Nanobody design against an HTH LysR-type domain-containing protein

The target, an HTH LysR-type domain-containing protein from Actinomycetes: MSLTALRVFRAVAEQGTFTTAAASLGYTQSAVSRQIAAIERVAGAELLERRRDGVRLTAAGRVVMRCAAVVLDEIDATARELSGLPGEAGTVRLG

The starting nanobody, numbered sequentially along the chain: EVKLVESGGGLVQPGGSLRLSCAASGSISRFLYMGWYRQTPGKQRDLVADILVGGRAYYGDSVKGRFTISRDNTKNTVYLQMNSLKPEDTAVYYCYGDDYGFEQYWGQGTQVTVSS

The two are predicted to dock like this:
């Protein structure tokens, strides 16, 4: 389960469609779809319920979302801390 | 820790309109989903409408085209405009917020009655 897959999963859940999530991330819709398929394969369950009007979290999706929120928040907090170090300003590369 | 308070319920004739409000005691941008369920006696709560943090709205099939959900992040409030009301819309309406799967917050409920 990669950080990219978690970021894509959160974006899809927040935006409500694969298309709008792709636009927000600068990915193609097919790239987003592949990342969702990968995380669902690792989870062993569908994480998103596909509907006429978009997608919503399944019960399993809610479990993985809690994990994604914690992990991604910690990664973002680390990036901010690195940006604040003396003599080091600018972009922080995190994975 | 977040408190949700509904208002705007009441009695209205069929074909009438009501506007529900749900004020939160904290920032509503923390919720992945925020919106409304309704419940009639002896039945499960049914999703009426909610709005994603990204702004996309969802509606239950029975209310689509008649109800409109909106949010105001500066007032930490979500609104439900209910038009063309039917007797079938009679229920207790509960505001809810979902904090990214950690917790669901619920209001106390507000009664909506559609009757002649």
């Amino acid at each position: 389960m990669s950080l990219t897959a978690l970021r894509v999963f959160r974006a899809v859940a927040e935006q409500g469609t694969f298309t709008t999530a792709a636009a927000s991330l600068g990915y193609t819709q097919s790239a987003v779809s592949r990342q969702i398929a990968a995380i669902e394969r690792v989870a062993g369950a569908e994480l998103l319920e596909r509907r006429r009007d978009g997608v919503r979290l399944t019960a399993a999706g809610r479990v993985v979302m809690r994990c994604a929120a914690v992990v991604l928040d910690e990664i973002d907090a680390t990036a901010r801390e690195l940006s604040g170090l003396p003599g080091e300003a600018g972009t922080v590369r995190l994975g | 820790e977040v408190k949700l308070v509904e208002s705007g319920g009441g009695l209205v004739q069929p074909g009438g309109s009501l506007r529900l409000s749900c004020a939160a005691s904290g920032s509503i941008s923390r919720f992945l989903y925020m919106g409304w369920y309704r419940q009639t006696p002896g039945k499960q709560r049914d999703l009426v409408a909610d709005i994603l943090v990204g702004g996309r709205a969802y509606y239950g099939d029975s209310v689509k085209g008649r109800f409109t959900i909106s949010r105001d992040n500066t007032k930490n409030t979500v609104y439900l405009q209910m038009n063309s009301l039917k007797p079938e819309d009679t229920a207790v309406y509960y505001c809810y917020g979902d904090d990214y799967g950690f917790e669901q917050y619920w209001g106390q409920g507000t009664q909506v009655t559609v009757s002649s």

All structures and binding outcomes here are computer predictions, not measurements.

1. The binder's Tyr33 to Ser and Gly54 to Asp go in together. Tyr33, in CDR1, lies against target Arg56 and hydrogen-bonds to the target's Leu57 backbone, while Gly54, in CDR2, makes a backbone-to-backbone hydrogen bond with target Glu14. The design scores far below the starting sequence, which remains the baseline, and has no reliable docking position. Losing the ring could be responsible, as could placing an acid beside Glu14.

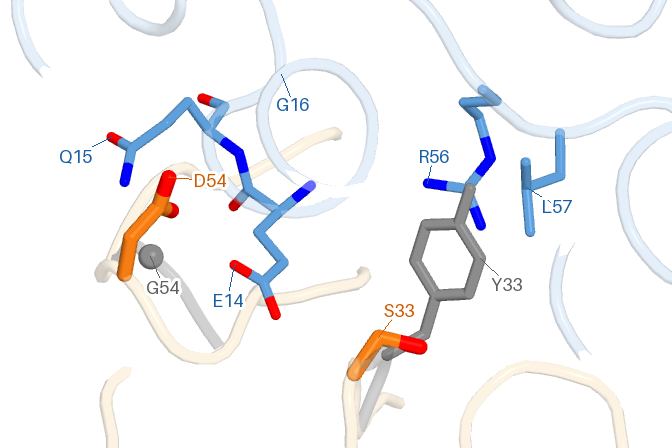
Tyr33 to Ser and Gly54 to Asp, overlaid on the baseline pose near target Glu14, Arg56 and Leu57, with old side chains gray, new ones orange and target residues blue. Throughout, dashed lines are the polar contacts of just the one model drawn; the text goes by what most predictions agree on, which may be fewer bonds.

2. Next come the binder's Arg56 to Tyr and Phe102 to Tyr. Arg56 covers target Gly16 and Thr17 and hydrogen-bonds to the target's Asp53 backbone. Phe102, in CDR3, rests on target Arg66, Ala69 and Val70. This pair scores far below the baseline. Tyr56 keeps only Thr17 and Tyr102 only Arg66, losses that apparently outweigh some new contacts elsewhere.

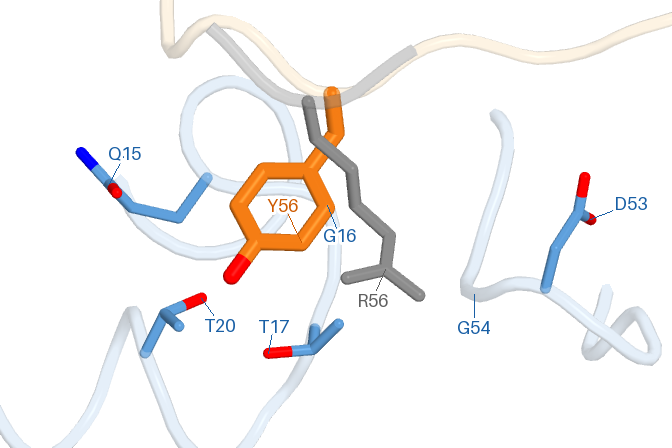
Arg56 to Tyr, with target Gly16, Thr17 and Asp53.

3. The binder takes Tyr33 to Gln, Val53 to Thr and Phe102 to Glu. Val53 sits against target Glu14, and the two rings hold the contacts described above. The result scores far below the baseline. Thr53 still meets Glu14, but Gln33 only grazes target Arg56, Glu102 only grazes target Arg66, and binder Gly101 loses its backbone hydrogen bond to Arg66. Flexible polar side chains seem to be poor substitutes for these rings.

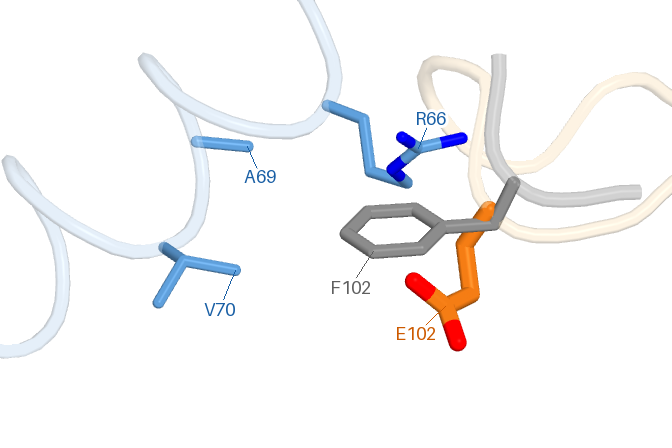
Phe102 to Glu, with target Arg66, Ala69 and Val70.

4. This design combines the binder's Tyr58 to Ser, Asp98 to Glu and Gly101 to Lys. Tyr58 touches target Asp53 and Arg56 and hydrogen-bonds to the target's Val55 backbone, Asp98 forms a salt bridge with target Arg62, and Gly101 bonds to target Arg66. It scores above the baseline, and all three swaps carry forward. Ser58 hydrogen-bonds to Asp53, Glu98 keeps the salt bridge, and Lys101 lies along Arg66. Binder Arg30 also pairs with target Asp73, while Leu32 and Tyr33 give up some contacts. Added polar pairing may help, but no single swap can take the credit.

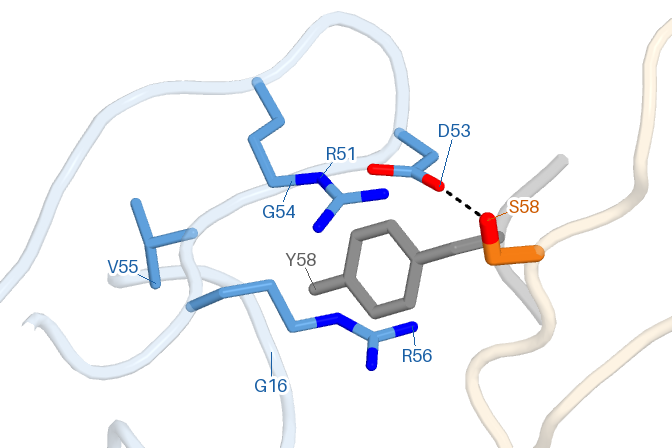
Tyr58 to Ser, with target Asp53, Val55 and Arg56.

5. The swaps are the binder's Ala57 to Asn and Tyr100 to Ile. Ala57 just brushes target Asp53, whereas Tyr100 contacts target Arg10, Glu14, Met65 and Ala69 and hydrogen-bonds to Glu14. Together they score far below the baseline, with the binder's placement uncertain. The Tyr100 swap is the likelier cause, since Ile has neither the ring's reach nor its hydroxyl.

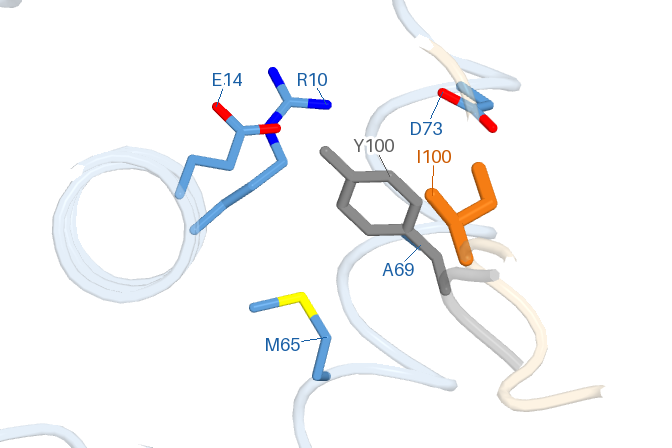
Tyr100 to Ile, overlaid on the baseline pose near target Arg10, Glu14, Met65 and Ala69.

6. In CDR2, Asp50 to Gly accompanies Leu52 to Asp. Asp50 forms a salt bridge with target Arg56, and Leu52 leans on target Glu14. The design scores far below the baseline and finds no dependable binding mode. It removes an acid that faces a positive charge and adds one facing a negative charge, and either could hurt.

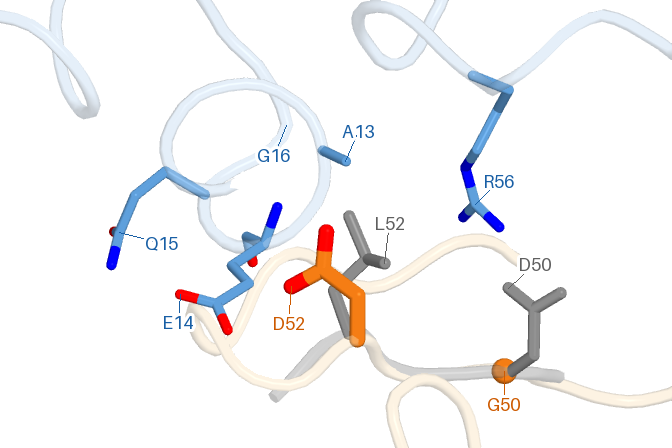
Leu52 to Asp and Asp50 to Gly, overlaid on the baseline pose near target Glu14 and Arg56.

7. Here the binder gets Asp50 to Asn, Arg56 to Phe and Tyr100 to Ile. The old residues respectively pair with target Arg56, span the target loops at Gly16 and Asp53, and hydrogen-bond to target Glu14. Scoring far below the baseline, the design cannot be placed with confidence. Asn is close to Asp in shape but uncharged, and the other two side chains cannot hydrogen-bond, so several polar links probably go at once.

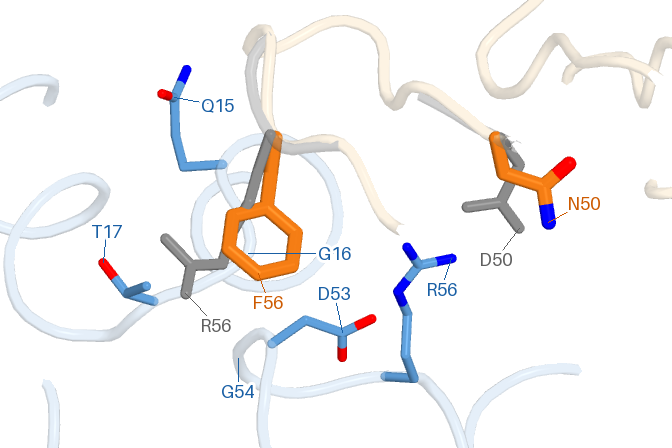
Arg56 to Phe and Asp50 to Asn, overlaid on the baseline pose near target Gly16, Asp53 and Arg56.

8. The binder's Asp50 to Ser and Tyr100 to Phe change the partners of target Arg56 and Glu14, respectively. This design scores far below the baseline, again without a trustworthy pose. Phe keeps the ring and drops only the hydroxyl, but because Asp50 loses its charge too, the hydroxyl's own importance stays unresolved.

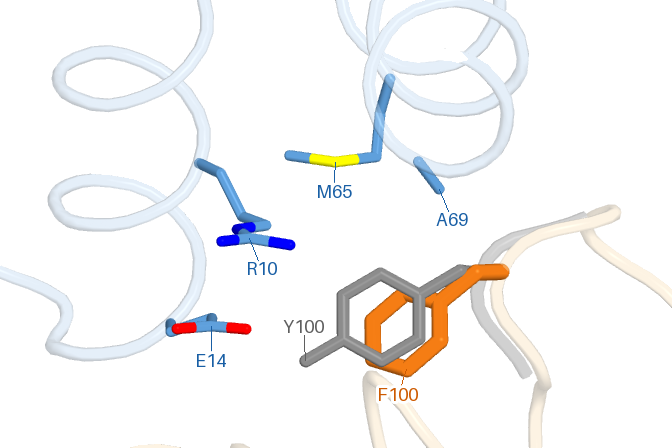
Tyr100 to Phe, overlaid on the baseline pose near target Arg10, Glu14 and Met65.

9. Now the binder's Leu52 to Val is paired with Phe102 to Trp. Leu52 touches target Glu14, and in the current baseline Phe102 sits on target Leu57, Arg62 and Met65. The pair scores above the baseline and replaces it. Val52 meets target Glu14, Gln15 and Arg56, while Trp102 lies on target Ala59, Arg62 and Val63. Binder Tyr33 regains its hydrogen bond to the Leu57 backbone. Plausibly the compact Val lets CDR2 settle closer and the broad indole suits the partly nonpolar helix face, though their shares cannot be separated.

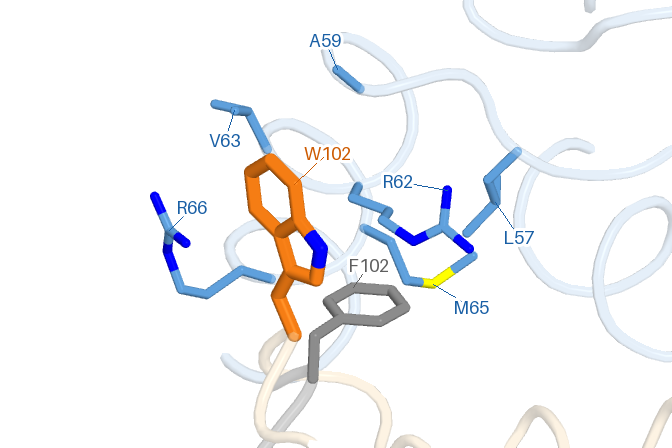
Phe102 to Trp, with target Ala59, Arg62 and Val63.

10. Three CDR2 swaps follow: Val53 to Leu, Gly54 to Glu and Arg56 to Ala. The first two positions contact target Glu14, and binder Arg56 touches target Gly16 and Thr17 and hydrogen-bonds to target Asp53 and Arg56. The combination scores far below the baseline. The Glu14 contacts survive, including the backbone bond, but Ala56 loses Thr17 and Asp53, and binder Tyr59 and Lys64 also let go of Asp53. Loosening that loop, or putting an acid next to Glu14, may explain the drop.

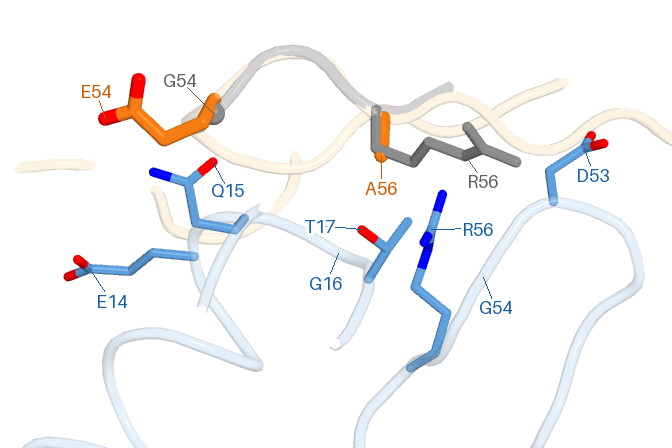
Arg56 to Ala and Gly54 to Glu, with target Glu14, Gly16, Thr17 and Asp53.

11. The binder's Asp50 to Tyr and Glu98 to Trp replace two acids with aromatics. Asp50 now pairs with target Arg51 as well as Arg56, and Glu98 pairs with target Arg62. The design scores far below the baseline, and no convincing complex emerges. Rings can stack on arginine, but here that seems not to replace charge pairing.

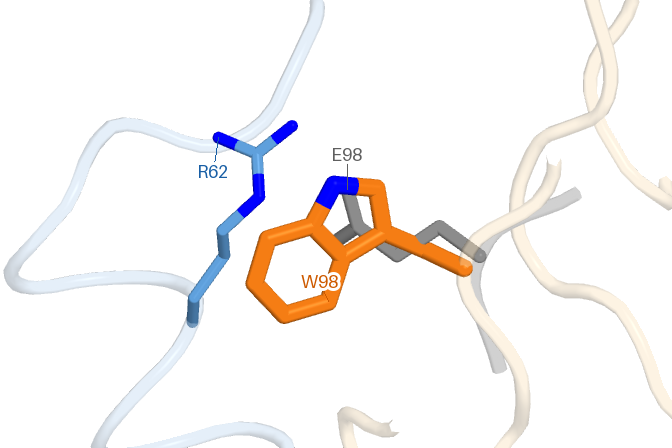
Glu98 to Trp, overlaid on the baseline pose near target Arg62.

12. The binder's Val52 to Trp comes with Gly54 to Thr. Val52 nestles among target Glu14, Gln15 and Arg56, and Gly54 bonds to the Glu14 backbone. These swaps score far below the baseline and leave the docking uncertain. Both add bulk where CDR2 runs close to the target, so crowding is a reasonable guess.

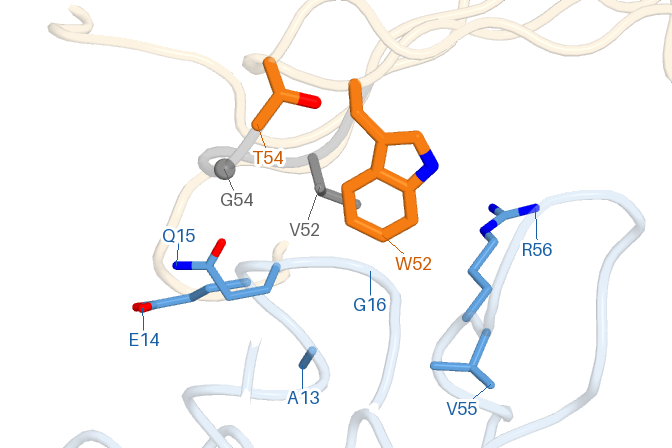
Val52 to Trp and Gly54 to Thr, with target Glu14, Gln15 and Arg56.

13. This design makes the binder's Arg56 to Asn and Asp99 to Thr. Arg56 reaches target Gly16, Thr17, Asp53 and Arg56, while Asp99 has no lasting target contact. It scores above the baseline, so both swaps stay. Asn56 gives up Thr17 but keeps the other links and adds a hydrogen bond to target Arg56, although binder Tyr59 loses its bond to Asp53. A short neutral amide may suit this arginine-rich patch better than another positive charge. Thr99 makes no steady contact either, but could contribute indirectly.

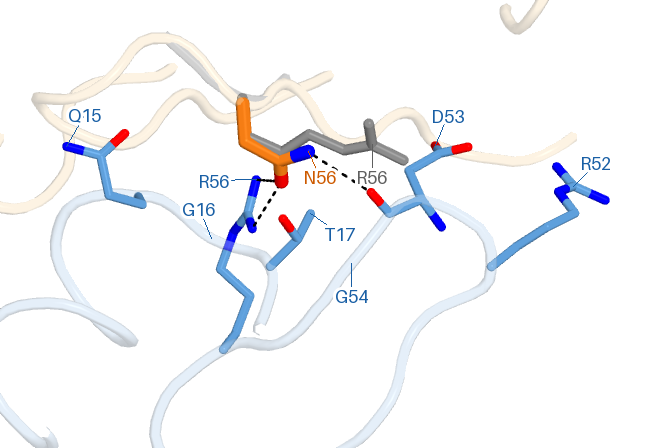
Arg56 to Asn, with target Gly16, Asp53 and Arg56.

14. The binder's Val52 to Met, Asn56 to Gln and Glu98 to Asp are all fairly conservative. Val52 and Asn56 both touch target Arg56 and the stretch from target Glu14 to Gly16, and Glu98 pairs with target Arg62. The trio scores far below the baseline. Met52 shifts toward target Ala13 and Gly16, Gln56 keeps only the bond to the target's Asp53 backbone, and binder Asp50 loses target Arg51. Asp98 still forms its salt bridge, so the longer CDR2 side chains are the stronger suspects.

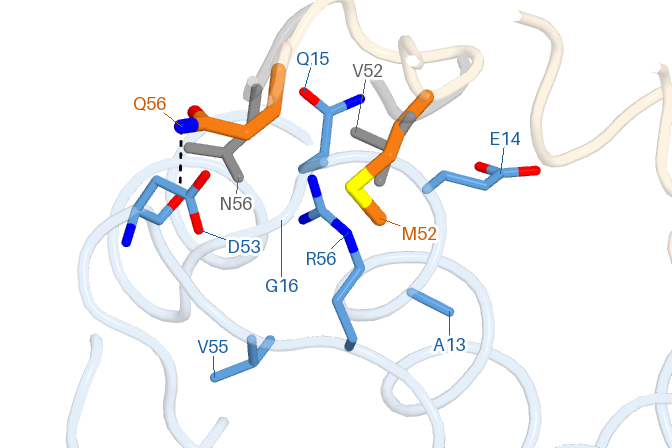
Asn56 to Gln and Val52 to Met, with target Ala13, Gly16, Asp53 and Arg56.

15. Next are the binder's Tyr59 to Asn and Tyr100 to Asp. Tyr59 only skims target Asp53. Tyr100 contacts target Arg10, Glu14 and Met65, hydrogen-bonding to Glu14 and, through its backbone, to target Arg66. The design scores far below the baseline, with no settled pose. Asp100 would strip away the ring and bring a like charge toward Glu14, a plausible cause.

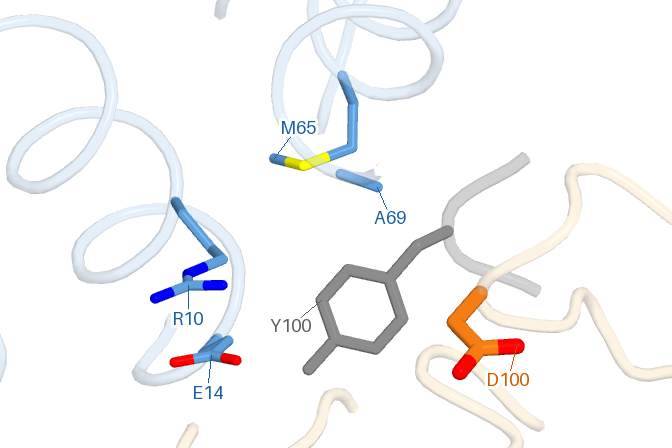
Tyr100 to Asp, overlaid on the baseline pose near target Arg10, Glu14 and Met65.

16. The binder's Leu32 to His and Val53 to Asp alter two nonpolar neighbors of target Glu14, with Leu32 also touching target Ala13. Far below the baseline is where this design scores, and its placement is unreliable. The region probably prefers nonpolar cover, and the new acid may repel Glu14.

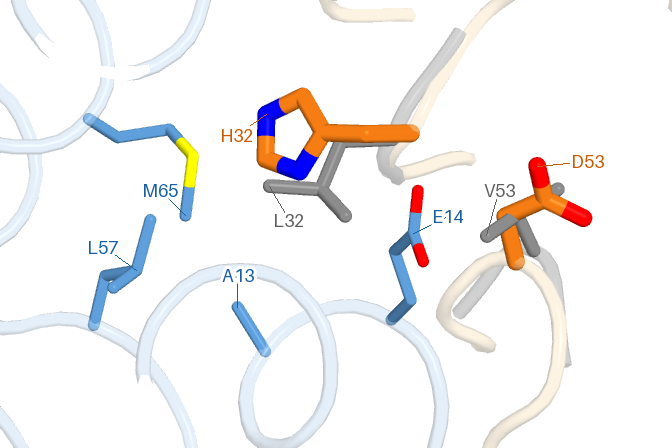
Leu32 to His and Val53 to Asp, overlaid on the baseline pose near target Ala13 and Glu14.

17. The binder's Val52 to Tyr and Val53 to Arg change adjacent valines that both touch target Glu14. The pair scores far below the baseline and yields no credible docking. Arg could in principle pair with Glu14, but two large side chains may not fit here.

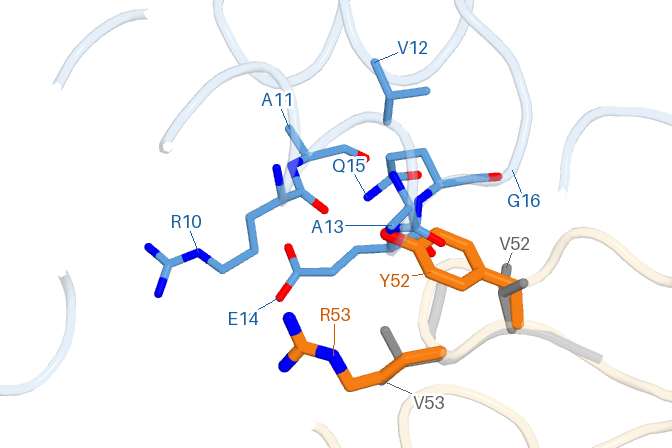
Val52 to Tyr and Val53 to Arg, overlaid on the baseline pose near target Glu14, Gln15 and Gly16.

18. The binder's Asp50 to Leu goes with Ile51 to Glu. Asp50 bridges target Arg51 and Arg56, while Ile51 has only a glancing contact with the latter. This scores far below the baseline, without a dependable pose. An acid one position along apparently cannot stand in for Asp50, and since Ile51 usually points into a nanobody's core, Glu may also disturb the fold.

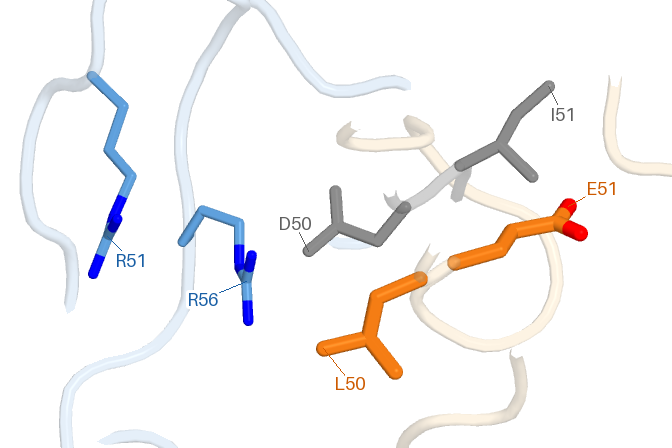
Asp50 to Leu and Ile51 to Glu, with target Arg51 and Arg56.

19. The binder's Asp50 to Trp and Glu98 to Ser replace the acids facing target Arg51, Arg56 and Arg62. The design scores far below the baseline. Trp50 lies against Arg56 with no salt bridge, Ser98 makes no stable contact, and binder Val52, Val53 and Asn56 each lose a link. Leaving the arginines without these charge partners is the likely reason.

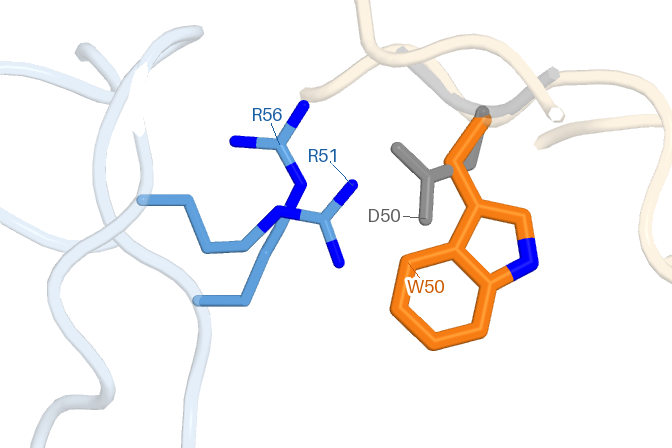
Asp50 to Trp, with target Arg51 and Arg56.

The best overall is design 13, which scores far above the start and has a confidently predicted interface. It carries Leu52 to Val, Arg56 to Asn, Tyr58 to Ser, Asp98 to Glu, Asp99 to Thr, Gly101 to Lys and Phe102 to Trp.

Its sequence: EVKLVESGGGLVQPGGSLRLSCAASGSISRFLYMGWYRQTPGKQRDLVADIVVGGNASYGDSVKGRFTISRDNTKNTVYLQMNSLKPEDTAVYYCYGETYKWEQYWGQGTQVTVSS

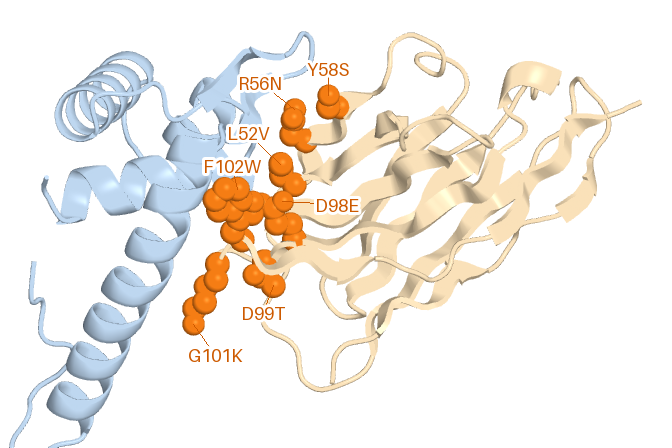
The final complex, with the target pale blue, the binder pale orange and the side chains changed from the start as orange spheres.

Every swap was tested in company, so the preferences at single positions are inferences. The predictions favor acids facing the target's arginines: binder Asp50 for Arg51 and Arg56, Glu98 for Arg62, and framework Asp61 for Arg52. Every design that replaces Asp50 scores far below its baseline.

Around target Glu14, they favor modest nonpolar side chains at binder Leu32, Val52 and Val53, with Gly54 making the backbone bond, Tyr100 offering a ring and hydroxyl, and Arg30 forming a salt bridge. Along the target's Arg51 to Leu57 stretch, they favor binder Tyr33 and the short hydrogen-bonding Asn56 and Ser58, with framework Lys64 pairing with target Asp53. On the nearby helix, binder Trp102 covers target Ala59, Arg62 and Val63, and Lys101 lies along target Arg66.

The predictions argue against acids or added bulk at binder positions 52 to 54, a longer amide or a ring at 56, removing the rings at 33, 100 or 102, and losing the negative charge at 50 or 98.